The surface covered by the binder comprised an exposed strand, the helix beside it and the adjoining loops of an ACT domain-containing protein from unclassified Chloroflexota. The 94-residue minibinder met it mainly through its first and third helices. All structures and binding effects described here were predicted by computation, and none was measured.

Target sequence: MAEVDDWITVAIIPPWGPNTIQRLWSKLNDAGIESSTYLDQETGRVLLRVHASEVRRAQEIAAQVGP

Starting design: PSPAIRKILKRINEIVAIADRMPNAEEAFDELLDAASALIARIRSGEEGLSETEKKEHVMALLTIIASINIEKKNWLRRFKRMLASGDLSPFFN

Structure prediction before any mutation:
């Protein structure tokens, strides 16, 4: 049971486009970092999120990929 | 976002929430990809009555949604393959 398992956003679309978000996902997956998308119905934005424990590693990878 | 985009977003979130208990999740994701693609086609053809600026914004949003569906589909397939490899299919029977 993941009772303290918070999701932290590492990429927001826009400015991340469809190709760059998929590339970020692939890089996170290669690093063993689980990620999931969250679709905000009110704004229409798509967020790519990771667990809070992975956020530093994920942010470093996101900075390398860039939007 | 338009009502059509909101409907697609709602359905994706519903499927993602139950995907690990849903053996046909791959088919459900594919149906959503088809729906998003069909909406793009209607927008590009002019059927939705959008300005050129609105067309570009809606198409970009839908392409991003398609990327999200593909990501969630791939995540689901990876988890499903893990279940098959471990022999533990209990999530589909609970």
């Amino acid at each position: 049971m993941a009772e303290v398992d918070d999701w932290i956003t590492v990429a927001i679309i826009p400015p991340w486009g469809p190709n760059t978000i998929q590339r970020l996902w692939s890089k996170l997956n290669d690093a063993g970092i689980e990620s999931s998308t969250y679709l905000d119905q009110e704004t229409g934005r798509v967020l790519l999120r990771v667990h809070a424990s992975e956020v530093r590693r994920a942010q470093e990878i996101a900075a390398q990929v860039g939007p | 976002p338009s009502p059509a985009i909101r409907k697609i977003l709602k359905r994706i979130n519903e499927i993602v929430a139950i995907a690990d208990r849903m053996p046909n999740a791959e088919e459900a994701f594919d149906e959503l990809l088809d729906a998003a693609s069909a909406l793009i086609a209607r927008i590009r053809s002019g059927e939705e009555g959008l300005s050129e600026t609105e067309k570009k914004e809606h198409v970009m949003a839908l392409l991003t949604i398609i990327a999200s569906i593909n990501i969630e589909k791939k995540n689901w397939l990876r988890r499903f393959k893990r279940m098959l490899a471990s022999g533990d299919l209990s999530p589909f029977f609970n």

Each round tested one swap in the binder against the best design so far, initially the starting design.

Round 1 tested p.Arg78Glu in the third helix, where the arginine hydrogen-bonded to target Asn29. When the swap was introduced, predicted binding declined sharply. No reliable pose emerged. The shorter, oppositely charged glutamate probably lost that bond and may have been repelled by nearby target Glu34.

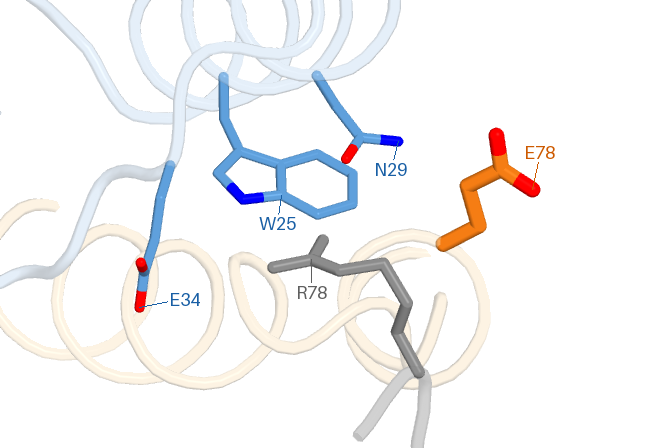
Swap p.Arg78Glu laid onto the earlier pose near Trp25, Asn29 and Glu34, with the old side chain gray, the new one orange and target residues blue. The close-ups each come from a single predicted structure, whose polar contacts are dashed; the text counts only contacts that most of the models share.

Round 2 made p.Glu72Leu in the same helix. The glutamate hydrogen-bonded to target Ser36 and Thr37, including the backbone of the latter. With leucine there, modelled binding was severely compromised, and the binder could not be placed with confidence. A hydrocarbon side chain presumably left those polar groups without a partner.

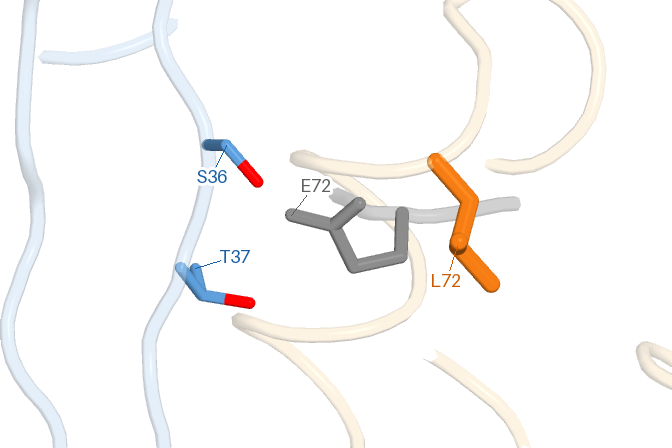
Swap p.Glu72Leu laid onto the earlier pose beside target Ser36 and Thr37.

Round 3 introduced p.Ile12Arg in the first helix, where the isoleucine rested against target Leu39. Given this swap, predicted binding dropped steeply. The complex had no dependable geometry, but a long, charged side chain plausibly suited the leucine's surroundings poorly.

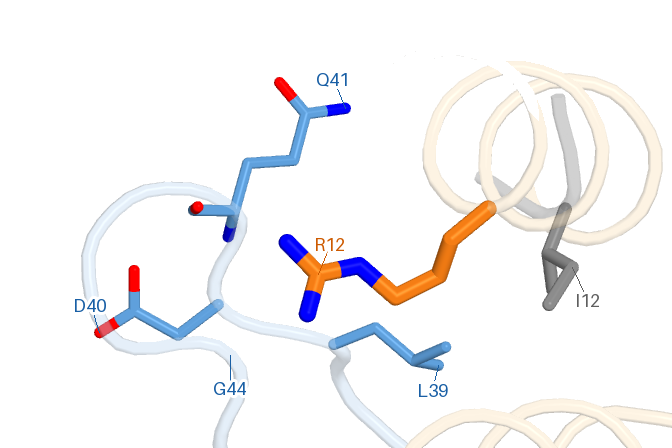
Swap p.Ile12Arg laid onto the earlier pose near target Leu39, Asp40, Gln41 and Gly44.

Round 4 examined p.Ala67Leu, at a third-helix alanine touching Pro18 and Gln22 of the target helix. Applied to the starting design, it strongly disfavored binding in the model. The pose became uncertain, perhaps because leucine needed more room than the two helices left between them.

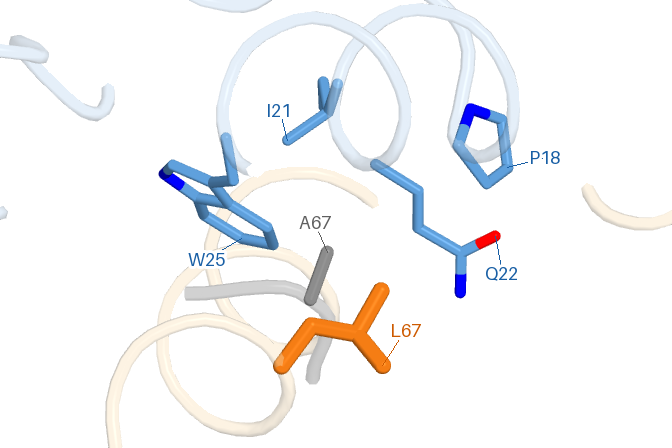
Swap p.Ala67Leu with target Pro18, Ile21, Gln22 and Trp25.

Round 5 tried p.Ala67Ser at the same contact with target Pro18 and Gln22. Predicted binding after the swap was much weaker, again without a trustworthy pose. Serine is hardly larger than alanine, so its cost may have come from added polarity at a nonpolar contact.

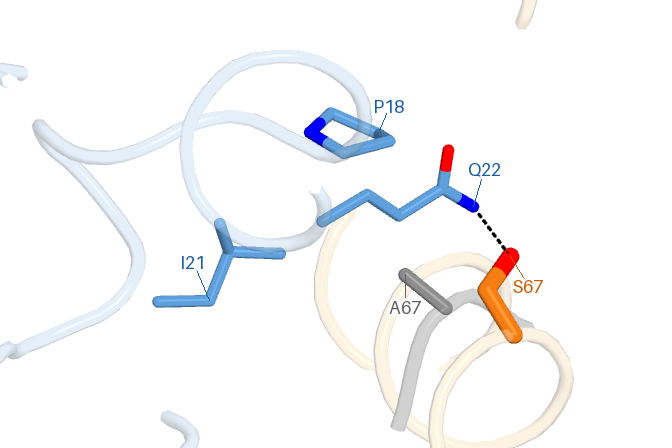
Swap p.Ala67Ser with target Pro18, Ile21 and Gln22.

Round 6 concerned p.Pro1Asn at the binder's amino terminus, where the proline lay against target loop residues Thr43 and Gly44. The mutant's computed binding was greatly diminished, and no clear placement was found. Losing a rigid, nonpolar ring may have mattered, although such peripheral contacts hardly explained so large an effect.

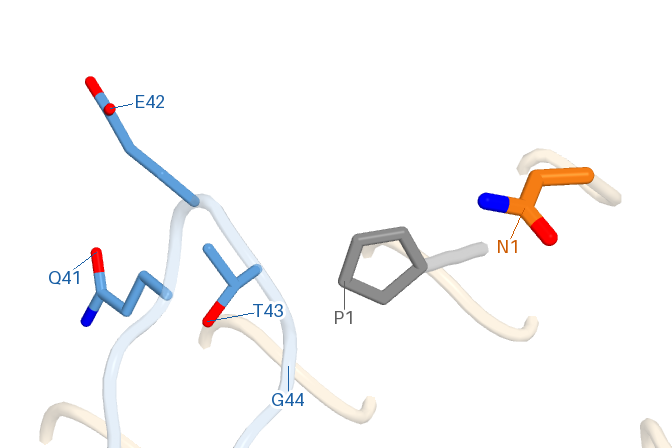
Swap p.Pro1Asn laid onto the earlier pose beside target Gln41, Glu42, Thr43 and Gly44.

Round 7 made p.Ile12His, replacing the isoleucine that touched target Leu39. When it was introduced, predicted binding improved greatly, and the variant became the best design so far. Histidine kept the Leu39 contact while also touching and hydrogen-bonding to target Thr37. Binder Asn13 gained packing with target Tyr38 and Leu39, and binder Met60 with target Trp16, whereas binder Thr64 left target Ile13 and Val46 and binder Ser68 lost its packing with Thr37. A compact ring with polar nitrogens apparently suited a site where a nonpolar side chain bordered a hydroxyl.

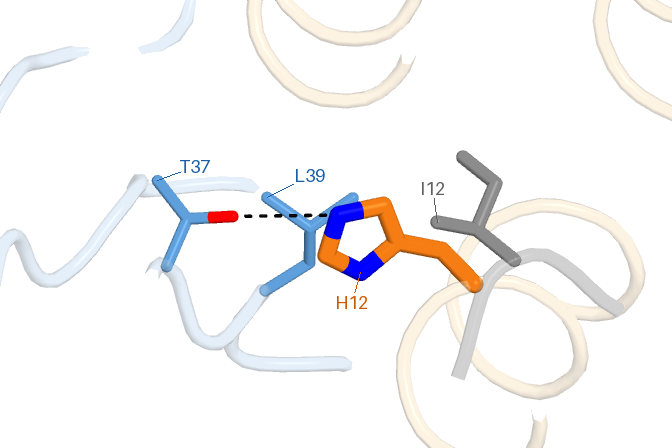
Swap p.Ile12His with target Thr37 and Leu39.

Round 8 tested p.Glu72Lys on the His12 design, in which the glutamate still hydrogen-bonded to target Ser36 and Thr37. With lysine in its place, modelled binding was badly compromised and the pose unresolved. Lysine donates hydrogen bonds but cannot accept them, so it probably could not replace the carboxylate against the strand.

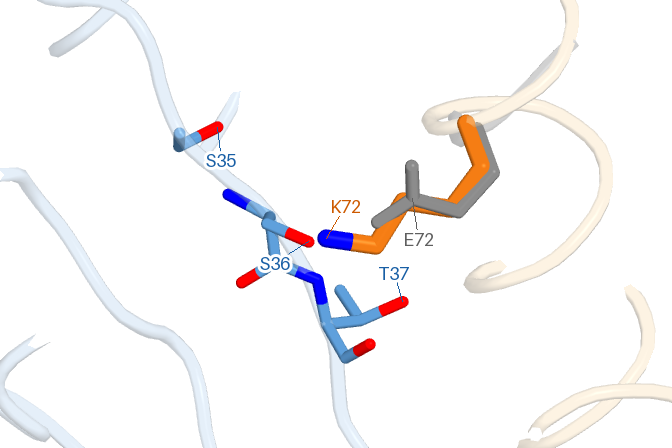
Swap p.Glu72Lys laid onto the earlier pose beside target Ser35, Ser36 and Thr37.

Round 9 introduced p.Arg6Met in the first helix, where the arginine hydrogen-bonded to the backbone of target Gln41. Given this swap, predicted binding dropped. Methionine made only a packing contact with Gln41, and binder Lys10 lost touch with that residue. Losing the bond, or the positive charge near target Glu42, was a likely cause.

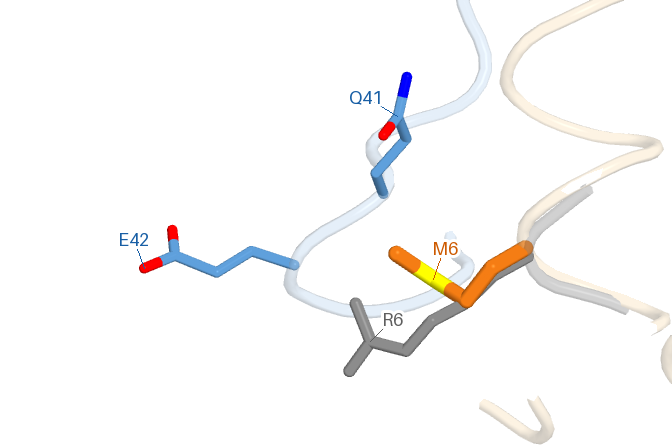
Swap p.Arg6Met with target Gln41 and Glu42.

Round 10 examined p.Thr64Ile in the third helix. The threonine touched target Pro15 and hydrogen-bonded to the backbone of Pro15 and Gly17. Applied to the best design so far, the swap disfavored computed binding. Isoleucine instead reached target Ile13, Pro18 and Val46, and binder Ser68 gained contacts with Thr37 and Val46. However, binder Met60 came away from Trp16 and Pro18, and binder His12 lost its packing with Thr37. The new nonpolar contacts seemingly did not repay the loss of a hydroxyl that secured the target loop.

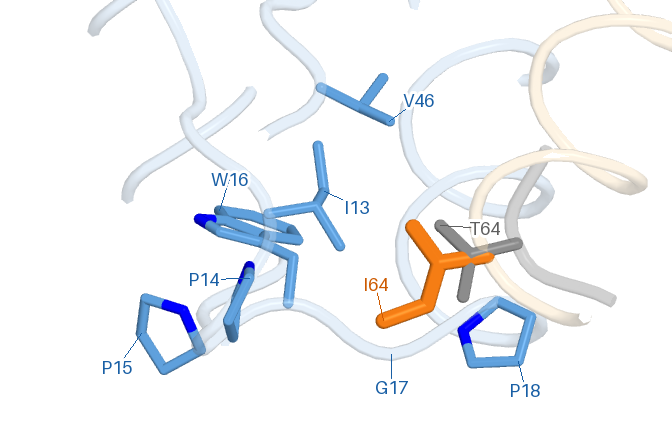
Swap p.Thr64Ile with target Ile13, Pro15, Gly17, Pro18 and Val46.

Round 11 tried p.Glu72Arg at the glutamate bonded to target Ser36 and Thr37. Predicted binding after the swap was far weaker, with no credible pose. Like leucine and lysine, arginine lacked the acceptor oxygens that this part of the strand appeared to need.

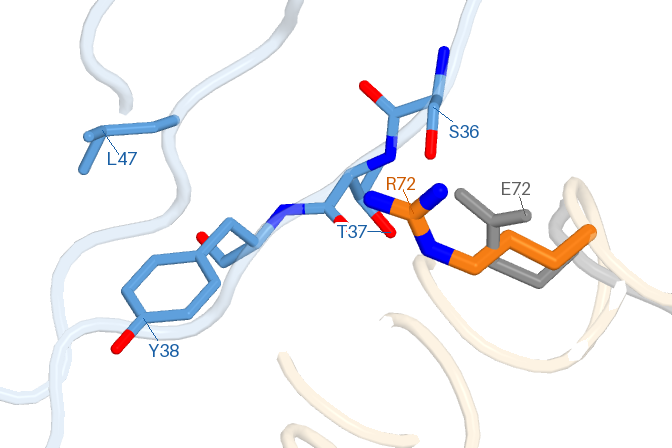
Swap p.Glu72Arg laid onto the earlier pose near target Ser36, Thr37, Tyr38 and Leu47.

Round 12 concerned p.Ile65Phe, at a third-helix isoleucine lying against target Leu39. The mutant's modelled binding was heavily diminished, and its position on the target was uncertain. Phenylalanine preserved the nonpolar character, but its rigid ring was probably too bulky for the space.

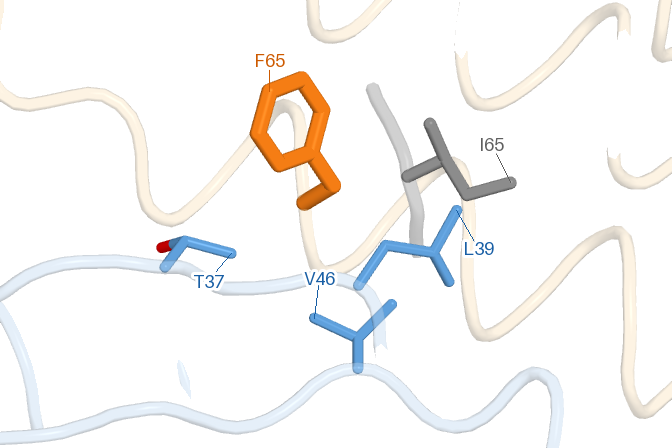
Swap p.Ile65Phe with target Thr37, Leu39 and Val46.

Round 13 made p.Ser68Thr in the third helix, where the serine hydrogen-bonded to target Thr37. When it was introduced, predicted binding improved, and the swap was carried forward with His12. Threonine lost that bond but nestled against target Thr37 and Leu39. Binder Thr64 gained packing with target Gly17 and binder Asn75 a further hydrogen bond to target Ser35, while binder His12 lost its packing with Thr37. The added methyl group probably filled a small gap over the strand.

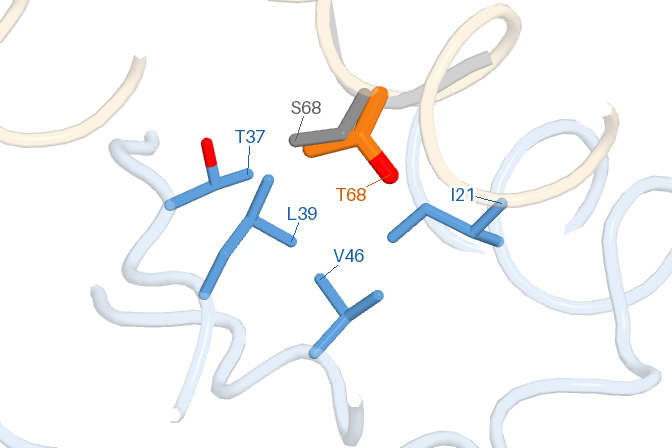
Swap p.Ser68Thr with target Ile21, Thr37, Leu39 and Val46.

Round 14 tested p.Ala67Thr on the design carrying His12 and Thr68, where the alanine touched target Pro18. With threonine there, modelled binding was essentially untouched, and alanine was retained. Threonine reached target Ile21, but binder Ala61, Leu63 and Thr64 lost contacts with target Pro15, Pro18 and Gly17, respectively. Gain and losses may have cancelled. The contacts did not explain why threonine was tolerated when serine was not, though the two were tested in different backgrounds.

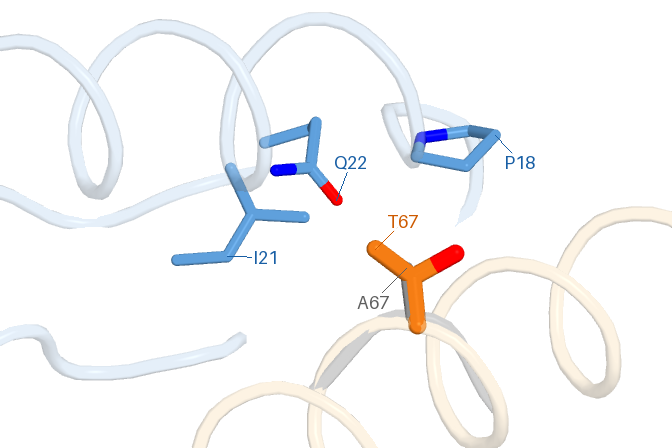
Swap p.Ala67Thr with target Pro18, Ile21 and Gln22.

Round 15 introduced p.Ala61Ser, at a third-helix alanine whose backbone hydrogen-bonded to that of target Pro15. Given this swap, predicted binding stayed level, and it was not adopted. Serine kept the same bond, presumably because a main-chain interaction depended little on which small side chain was attached.

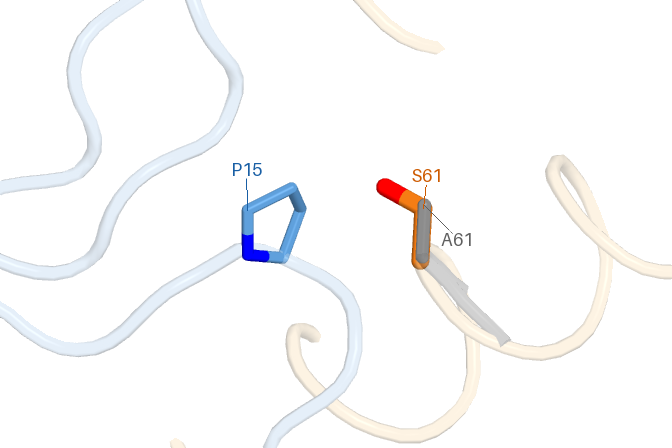
Swap p.Ala61Ser with target Pro15.

Round 16 examined p.Ile65Val at the contact with target Leu39. Applied to the best design so far, it was about neutral for computed binding, and isoleucine stayed. Valine still reached Leu39, suggesting that the site accepted a slightly smaller branched side chain more readily than an aromatic ring.

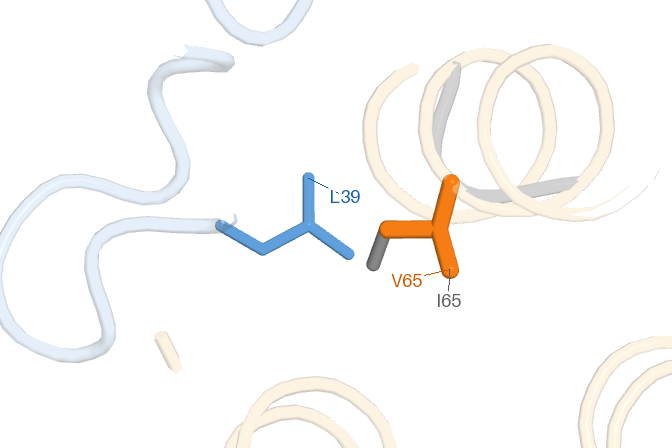
Swap p.Ile65Val with target Leu39.

Round 17 repeated p.Glu72Arg, now alongside Thr68, with the glutamate hydrogen-bonded to the side chain and backbone of target Thr37. Predicted binding after the swap was again much weaker, and no reliable pose formed. The better packing nearby apparently could not substitute for the carboxylate.

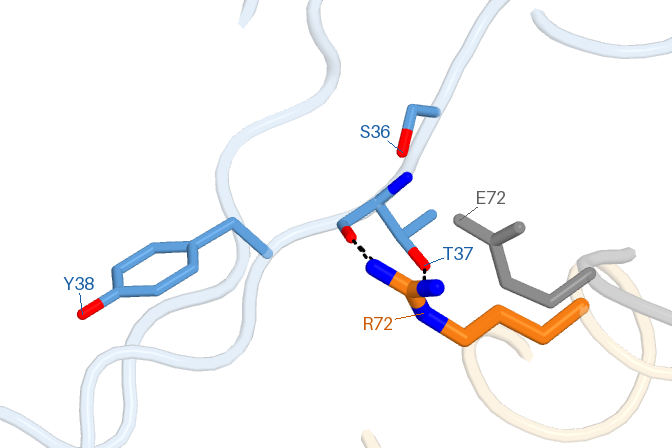
Swap p.Glu72Arg with target Ser36, Thr37 and Tyr38.

Round 18 concerned p.Arg6Lys, at an arginine that by now formed a salt bridge with target Glu42. The mutant's modelled binding was roughly preserved, and arginine was kept. Lysine only grazed target Gln41 and Glu42. Together with the methionine result, this suggested that a positive charge near the acidic loop mattered more than a particular bond.

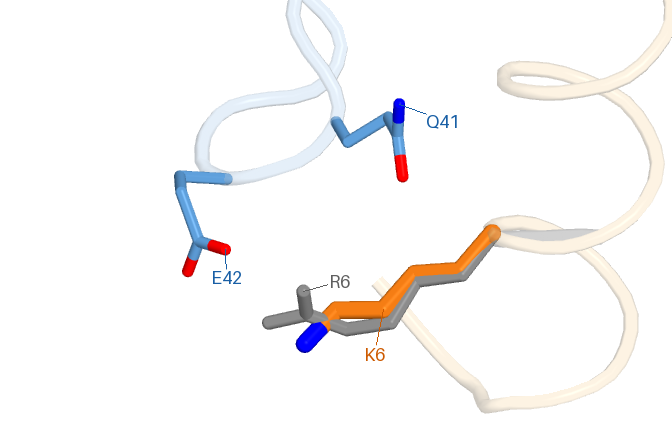
Swap p.Arg6Lys with target Gln41 and Glu42.

Round 19 made p.His12Phe, replacing the histidine that hydrogen-bonded to target Thr37 and touched Leu39. When it was introduced, predicted binding declined, so histidine remained. Phenylalanine contacted both residues but could not form the bond, and binder Pro1 lost contact with target Thr43. Across the residues tried here, histidine alone appeared to combine a compact fit with a well-placed polar atom.

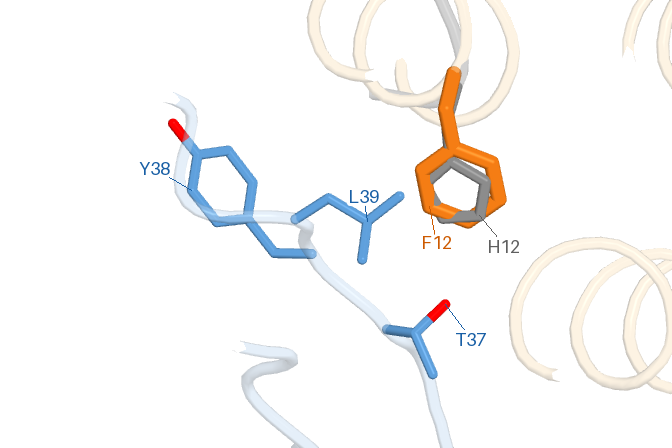
Swap p.His12Phe with target Thr37, Tyr38 and Leu39.

The best design overall was that of round 13, carrying p.Ile12His and p.Ser68Thr. Its interface was modelled with confidence, and its predicted binding was far better than that of the starting design.

Final design: PSPAIRKILKRHNEIVAIADRMPNAEEAFDELLDAASALIARIRSGEEGLSETEKKEHVMALLTIIATINIEKKNWLRRFKRMLASGDLSPFFN

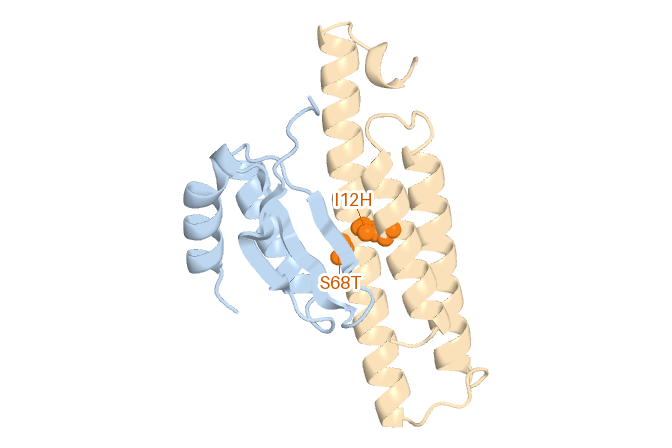
The final complex, with the target pale blue, the binder pale orange and the side chains that differ from the start as orange spheres.

Overall, the predictions favored a binder that satisfied the polar groups of the target strand while fitting closely around Thr37 and Leu39. This meant glutamate at binder position 72, a hydrogen-bonding histidine at 12, threonine at 68 and a branched aliphatic residue at 65. Against the target's Pro15 to Pro18 segment, they favored the threonine hydroxyl at binder position 64 and small residues at 61 and 67, with alanine the safest at 67. At the margins, they favored a positive charge at 6 near target Glu42, proline at 1 and arginine at 78 facing target Asn29. Binder Ile71, Lys74 and Asn75 met target Trp25, and binder Arg79 and Arg82 formed salt bridges with target Glu34, but these were never varied.

The predictions disfavored replacing the carboxylate at binder position 72, adding much bulk at 65 or 67, and placing arginine at 12, serine at 67 or an acid at 78. They also disfavored trading the polar groups at 6, 12 and 64 for nonpolar packing alone.